# Mutating a nanobody against dihydroneopterin aldolase

The target, dihydroneopterin aldolase from Sphingomonas sanxanigenens: MAAAPGRMLLFVRGLEVAASVGIYPDERRARQTLLVDAELEVDPPRADTIGETVDYDLVPRTVERLLAAQHYDLVEIIAMTLADALLEDRRVHRVRVCLTKPGAMPGDAVAGAVWRAGRE

The starting nanobody: QVQLVESGGGLVQAGASLRLSCAASGSIYEGPGSRFGWYRQAPGKQRELVAAIYSVVPFTNYADSVKGRFTISRDRAKNMVYLQMNSLKPEDTAVYYCNFRLTTSSSIYESWGQGTQVTVSS

Predicted complex (target, then binder):
Amino acid sequence: MAAAPGRMLLFVRGLEVAASVGIYPDERRARQTLLVDAELEVDPPRADTIGETVDYDLVPRTVERLLAAQHYDLVEIIAMTLADALLEDRRVHRVRVCLTKPGAMPGDAVAGAVWRAGRE
Amino acid sequence: QVQLVESGGGLVQAGASLRLSCAASGSIYEGPGSRFGWYRQAPGKQRELVAAIYSVVPFTNYADSVKGRFTISRDRAKNMVYLQMNSLKPEDTAVYYCNFRLTTSSSIYESWGQGTQVTVSS
Repeated sequence: MAAAPGRMLLFVRGLEVAASVGIYPDERRARQTLLVDAELEVDPPRADTIGETVDYDLVPRTVERLLAAQHYDLVEIIAMTLADALLEDRRVHRVRVCLTKPGAMPGDAVAGAVWRAGRE
Repeated sequence: QVQLVESGGGLVQAGASLRLSCAASGSIYEGPGSRFGWYRQAPGKQRELVAAIYSVVPFTNYADSVKGRFTISRDRAKNMVYLQMNSLKPEDTAVYYCNFRLTTSSSIYESWGQGTQVTVSS
């Protein structure tokens, strides 16, 4: 009996999106760049066909719909909701979402949030 | 624990509309990581997501096959989740299940209703 196949990590890195985010009044009036990284732990494909893979184009489509819905005070809420939406495909077992606000800190420092969700 | 009871299924003709209801009760967490959804399962097929509505944002997610025809909504005061199904087609025939999901950093907790049959005749 063959052993069960392992898990595949699919990823999107360095996706730039325009976000209405932050607690300060000027942040509500203008969008700012948000960097999105996402990793999806999925079942490996069983055949060399497009229907056997999770569509990672889902990441940019989902985040753009999410950001269009409202202003967000916290990047953490964006990260958690994006992760929830990506878990709707039942072939996705775990996600890791990293959101970075460039220029949120003095100098070259950056700030952001990482959210991990799903099954161990 | 969350309990879910669906209602509103039935037999309708193609092109008709139907509204499914899901009564939710118990210890319902209303925050990040929680959401309600509708799934369906036709005979011989896998259960598939139809629509999801998320707790902290005005965001909904739909299967491509139902976009523009189905609408998920929530009445928090009555603890109800609805699925408005318009322009029904025979391929929408399935058992429809209400689902609550809470996702944490290490686990997924789900609760399912018993299902309600929707049959669309041509």

The site combined a helical surface, including target Arg65, Met80, Asp84 and Glu88, with strand residues such as Arg94 and Gly118. The binder's CDR1 and CDR2 loops lay against the helices, while CDR3 reached from there to the strands. Numbering is sequential along each chain, not by an antibody scheme. All structures and changes in binding were computed, and none was checked by measurement.

## Ser106→Leu and Ile108→Asn

In CDR3, Ser106 lay against target Glu120 and shared a backbone hydrogen bond with it, while Ile108 rested on target Gly118 and Arg119. The pair of mutations left the nanobody a much weaker predicted binder, with no reliable pose. Losing isoleucine's hydrophobic packing may have mattered, but the two effects could not be separated.

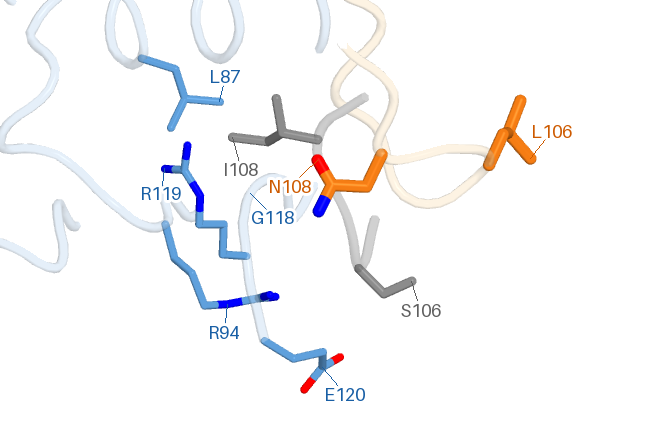
Ser106→Leu and Ile108→Asn overlaid on the earlier pose near target Gly118, Arg119 and Glu120, with old side chains gray, new ones orange and target residues blue. These views use one predicted model apiece and draw its polar contacts as dashes; a bond that most other predictions lack is treated as absent in the text.

## Glu110→Ile

Glu110, in CDR3, formed a salt bridge with target Arg90. With isoleucine there, the binder likely ranked far below the starting design. The model could not place it with confidence, perhaps because an uncharged side chain cannot pair with arginine.

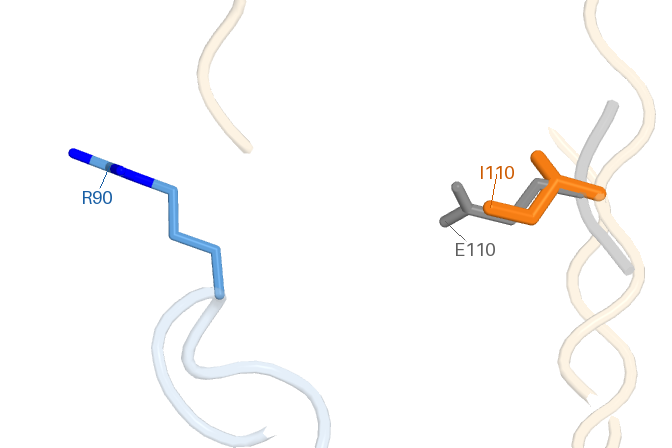
Glu110→Ile with target Arg90.

## Ala52→Tyr and Asn61→Asp

In CDR2, Ala52 grazed target Glu88, and Asn61 lightly touched target Arg65, Ala85 and Glu88. Were the binder to take on both mutations, the predicted result would be a large loss of binding. No dependable pose emerged. Tyrosine may have crowded the interface, or aspartate may have repelled Glu88.

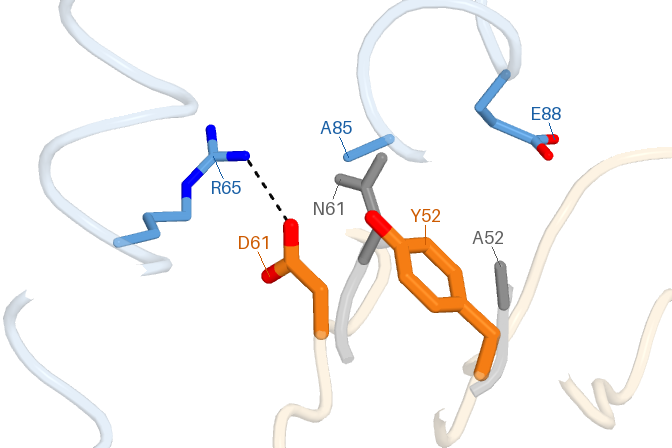
Ala52→Tyr and Asn61→Asp with target Arg65, Ala85 and Glu88.

## Ser107→Trp

Ser107, in CDR3, made a backbone-to-backbone hydrogen bond with target Gly118. According to the prediction, the tryptophan mutant bound far worse than the starting design, and its placement was uncertain. Such bonds need the chains close together, which a bulky ring may have prevented.

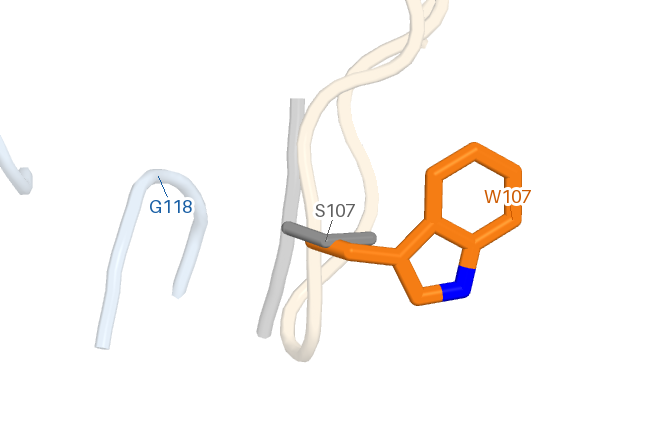
Ser107→Trp overlaid on the earlier pose beside target Gly118.

## Arg35→Gln and Tyr54→Arg

Arg35 in CDR1 formed a salt bridge with target Glu88. Tyr54 in CDR2 hydrogen-bonded to the same glutamate and lay across target Asp84 and Ala85. The takeaway for this pair was that predicted binding deteriorated sharply, leaving no trustworthy pose. The mutant gave up both a charge pair and an aromatic surface, and either loss could have been responsible.

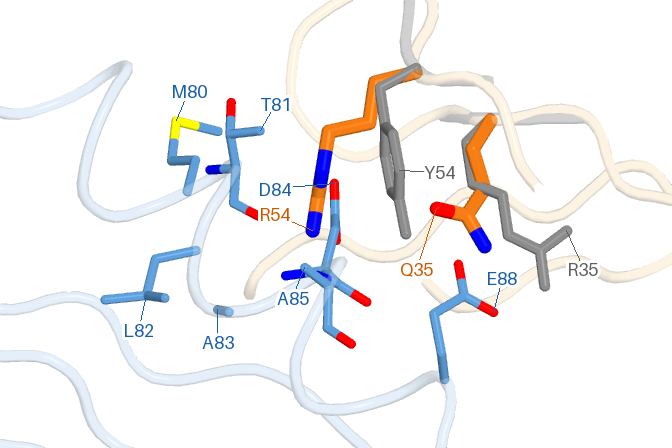
Arg35→Gln and Tyr54→Arg overlaid on the earlier pose near target Asp84, Ala85 and Glu88.

## Gly33→Arg

The backbone of Gly33, in CDR1, hydrogen-bonded to target Asp84. By the model's reckoning, the arginine mutant was a far weaker binder than the starting design. It found no convincing pose. Arginine could in principle pair with Asp84, but probably lacked room so close to the helix.

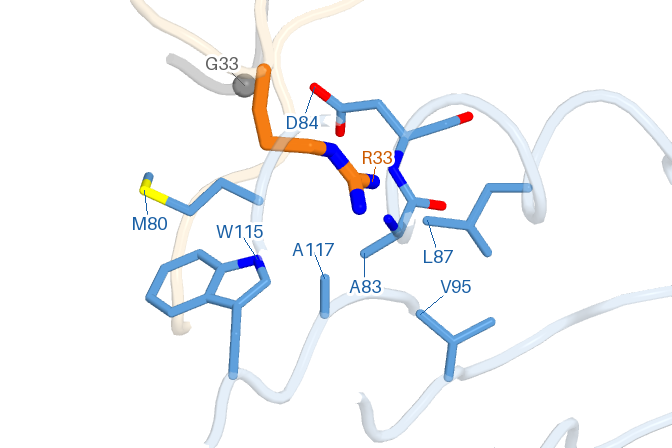
Gly33→Arg overlaid on the earlier pose near target Met80, Asp84, Leu87 and Trp115.

## Thr103→Asn

Thr103, in CDR3, rested against target Leu87. Asparagine left the nanobody a much weaker binder in the prediction, without a well-defined pose. Threonine's methyl group and branched shape may have suited the leucine better than a polar amide did.

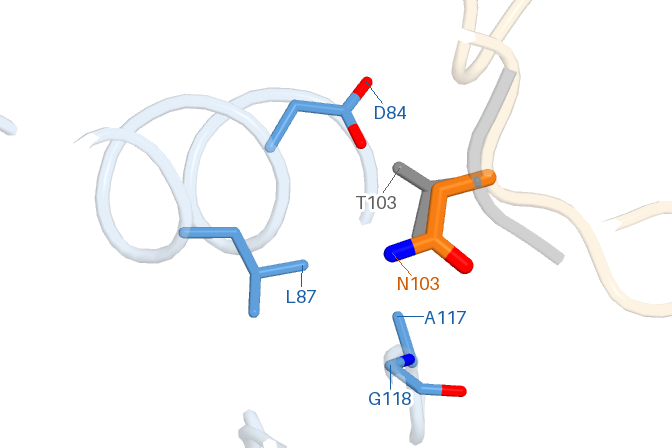
Thr103→Asn overlaid on the earlier pose near target Asp84 and Leu87.

## Tyr54→Lys and Ile108→Leu

Tyr54 contacted target Asp84, Ala85 and Glu88, and Ile108 covered target Gly118 and Arg119. With both mutations, the binder likely ranked far below the starting design. Its position on the target was unresolved. Replacing a ring with a flexible lysine was the bigger chemical change, though the leucine could also have contributed.

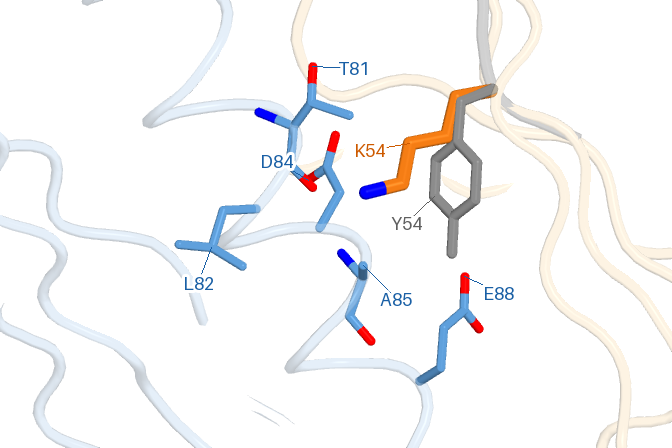
Tyr54→Lys overlaid on the earlier pose near target Asp84, Ala85 and Glu88.

## Gly33→Ala

This mutation added a methyl group to the glycine whose backbone bonded to target Asp84. Were the binder to adopt it, the expected result would be improved binding, so the mutant became the best design so far.

Ala33 only brushed target Met80 and Asp84, and the backbone bond was gone. However, binder Pro32 gained packing against target Ile77 and a backbone hydrogen bond to target Thr81, while binder Tyr54 switched its hydrogen bond from Glu88 to Asp84. Alanine may have settled the loop into a better fit while being small enough for a space that arginine was not.

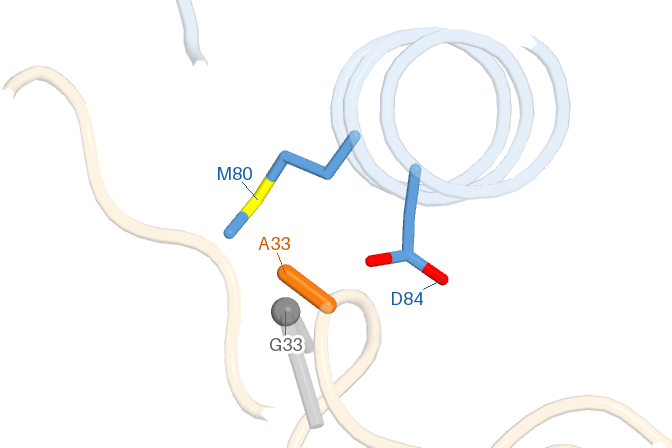
Gly33→Ala with target Met80 and Asp84.

## Val57→Arg

In the Ala33 design, Val57 of CDR2 nestled against target Gln70 and Tyr72. According to the prediction, the arginine mutant bound far worse than the best design so far. No credible pose was found, suggesting that a long, charged side chain fitted poorly where a compact hydrophobic one had sat.

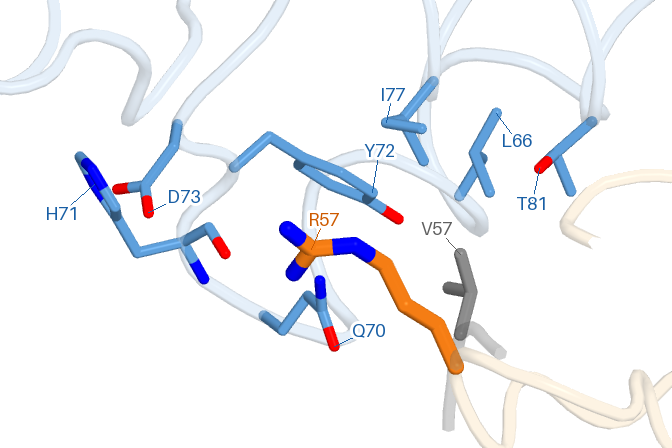
Val57→Arg overlaid on the earlier pose near target Gln70, Tyr72 and Ile77.

## Thr104→Lys

Thr104, in CDR3, paired its backbone with that of target Gly118. The takeaway for lysine was that computed binding improved, and it joined Ala33 in the best design so far.

Lys104 kept the backbone bond and added no contact of its own. Elsewhere, binder Thr103 gained packing on target Asp84, and binder Val57 traded target Gln70 for Thr81. These shifts did not clearly explain the gain.

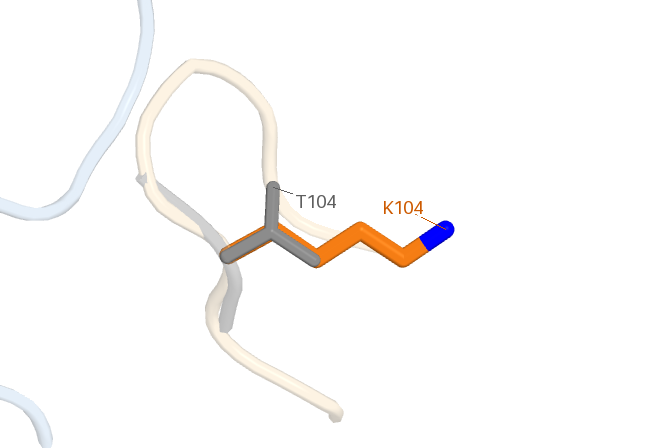
Thr104→Lys, with no target residue near enough to be drawn.

## Tyr54→Asn and Glu110→Asp

Tyr54 now lay against target Thr81, Asp84 and Ala85, hydrogen-bonding to Asp84 and the Ala85 backbone. Glu110 no longer had a steady target contact. By the model's reckoning, this mutant was a much weaker binder than the best design so far, and its pose was unreliable. Losing tyrosine's reach and packing seemed the likelier cause, although neither mutation was tested alone.

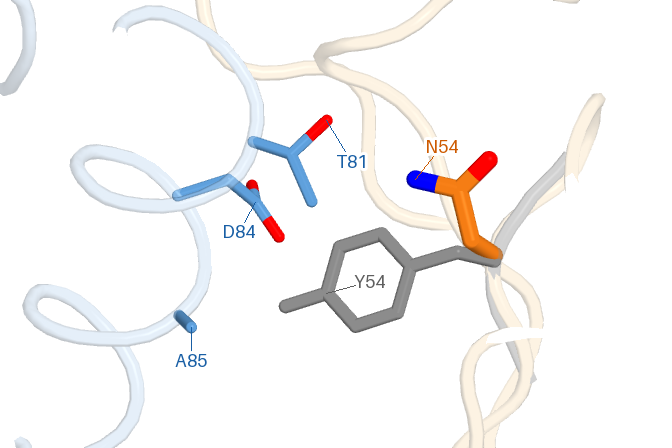
Tyr54→Asn overlaid on the earlier pose near target Thr81, Asp84 and Ala85.

## Ser55→Leu and Ser106→Glu

Ser55 in CDR2 had no steady target contact, and Ser106 by now only skimmed target Arg94, Gly118, Arg119 and Glu120. These mutations left the nanobody a stronger predicted binder, and both were carried forward.

Glu106 formed a salt bridge with target Arg94, while Leu55 still lacked a steady contact. Binder Ser105 gained a hydrogen bond to the backbone of target Arg116, though packing was lost between binder Val57 and target Thr81, and between binder Thr103 and target Leu87. The new charge pair was a plausible reason, but a contribution from Leu55 could not be excluded.

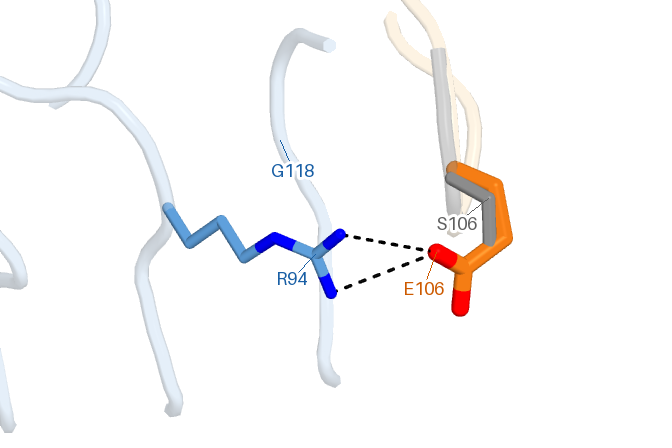
Ser106→Glu with target Arg94 and Gly118.

## Pro58→Asn

Pro58, in CDR2, sat against target Ala69 and Gln70. With asparagine there, the binder likely ranked alongside the best design so far, which kept its proline. Asn58 made a backbone hydrogen bond to Gln70, perhaps offsetting the lost packing.

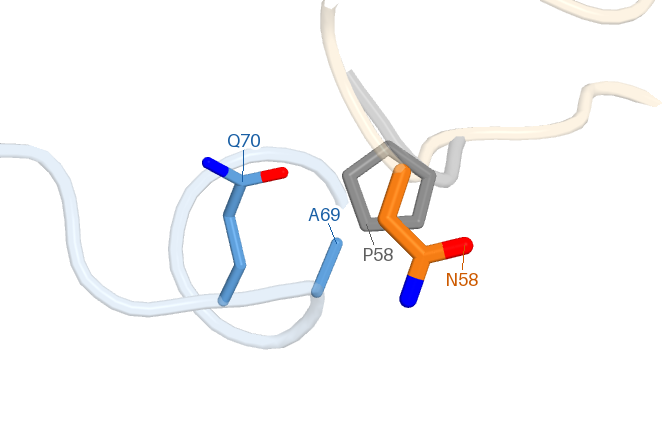
Pro58→Asn with target Ala69 and Gln70.

## Tyr54→Arg

Tyr54 rested on target Thr81 and Asp84, with hydrogen bonds to Asp84 and the Ala85 backbone. Were the binder to take on arginine alone, the predicted result would be a large loss of binding. The mutant had no secure pose and was set aside. Positive charge near an acidic patch apparently could not replace a flat ring with a well-placed hydroxyl, consistent with the earlier mutants at this position.

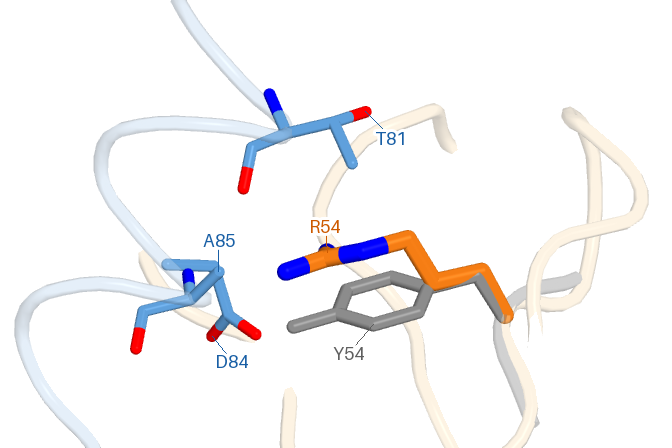
Tyr54→Arg overlaid on the earlier pose near target Thr81, Asp84 and Ala85.

## The final design

The best design overall carried Gly33→Ala, Ser55→Leu, Thr104→Lys and Ser106→Glu. It was predicted to bind far better than the start, with a confidently modelled interface.

Its sequence: QVQLVESGGGLVQAGASLRLSCAASGSIYEGPASRFGWYRQAPGKQRELVAAIYLVVPFTNYADSVKGRFTISRDRAKNMVYLQMNSLKPEDTAVYYCNFRLTKSESIYESWGQGTQVTVSS

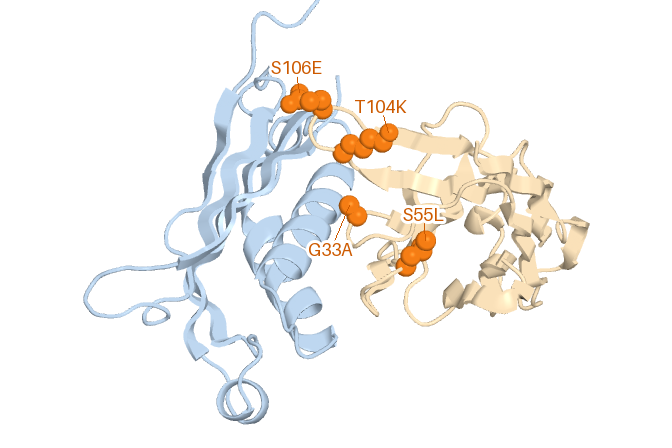
The final complex, with the target pale blue, the binder pale orange and side chains that differ from the start as orange spheres.

## What this target wants

On the helices, the predictions favor an aromatic, hydrogen-bonding Tyr54 over target Thr81 and Asp84, with binder Arg35 and Arg101 meeting the acidic patch of Asp84 and Glu88. Binder Pro32, Val57 and Phe59 supply hydrophobic packing. Position 33 suits a small alanine and 103 suits threonine, while 58 accepts proline or asparagine.

On the strands, they favor backbone pairing from binder positions 104 and 107 to target Gly118, with Ile108 packed alongside. Lysine is preferred to threonine at 104, and a glutamate at 106, tested only with Leu55, complements target Arg94.

The predictions argue against bulky residues at 33 and 107, isoleucine at 110, and arginine at 54 or 57. A nearby opposite charge is not enough to justify a mutation, because the side chain must also fit.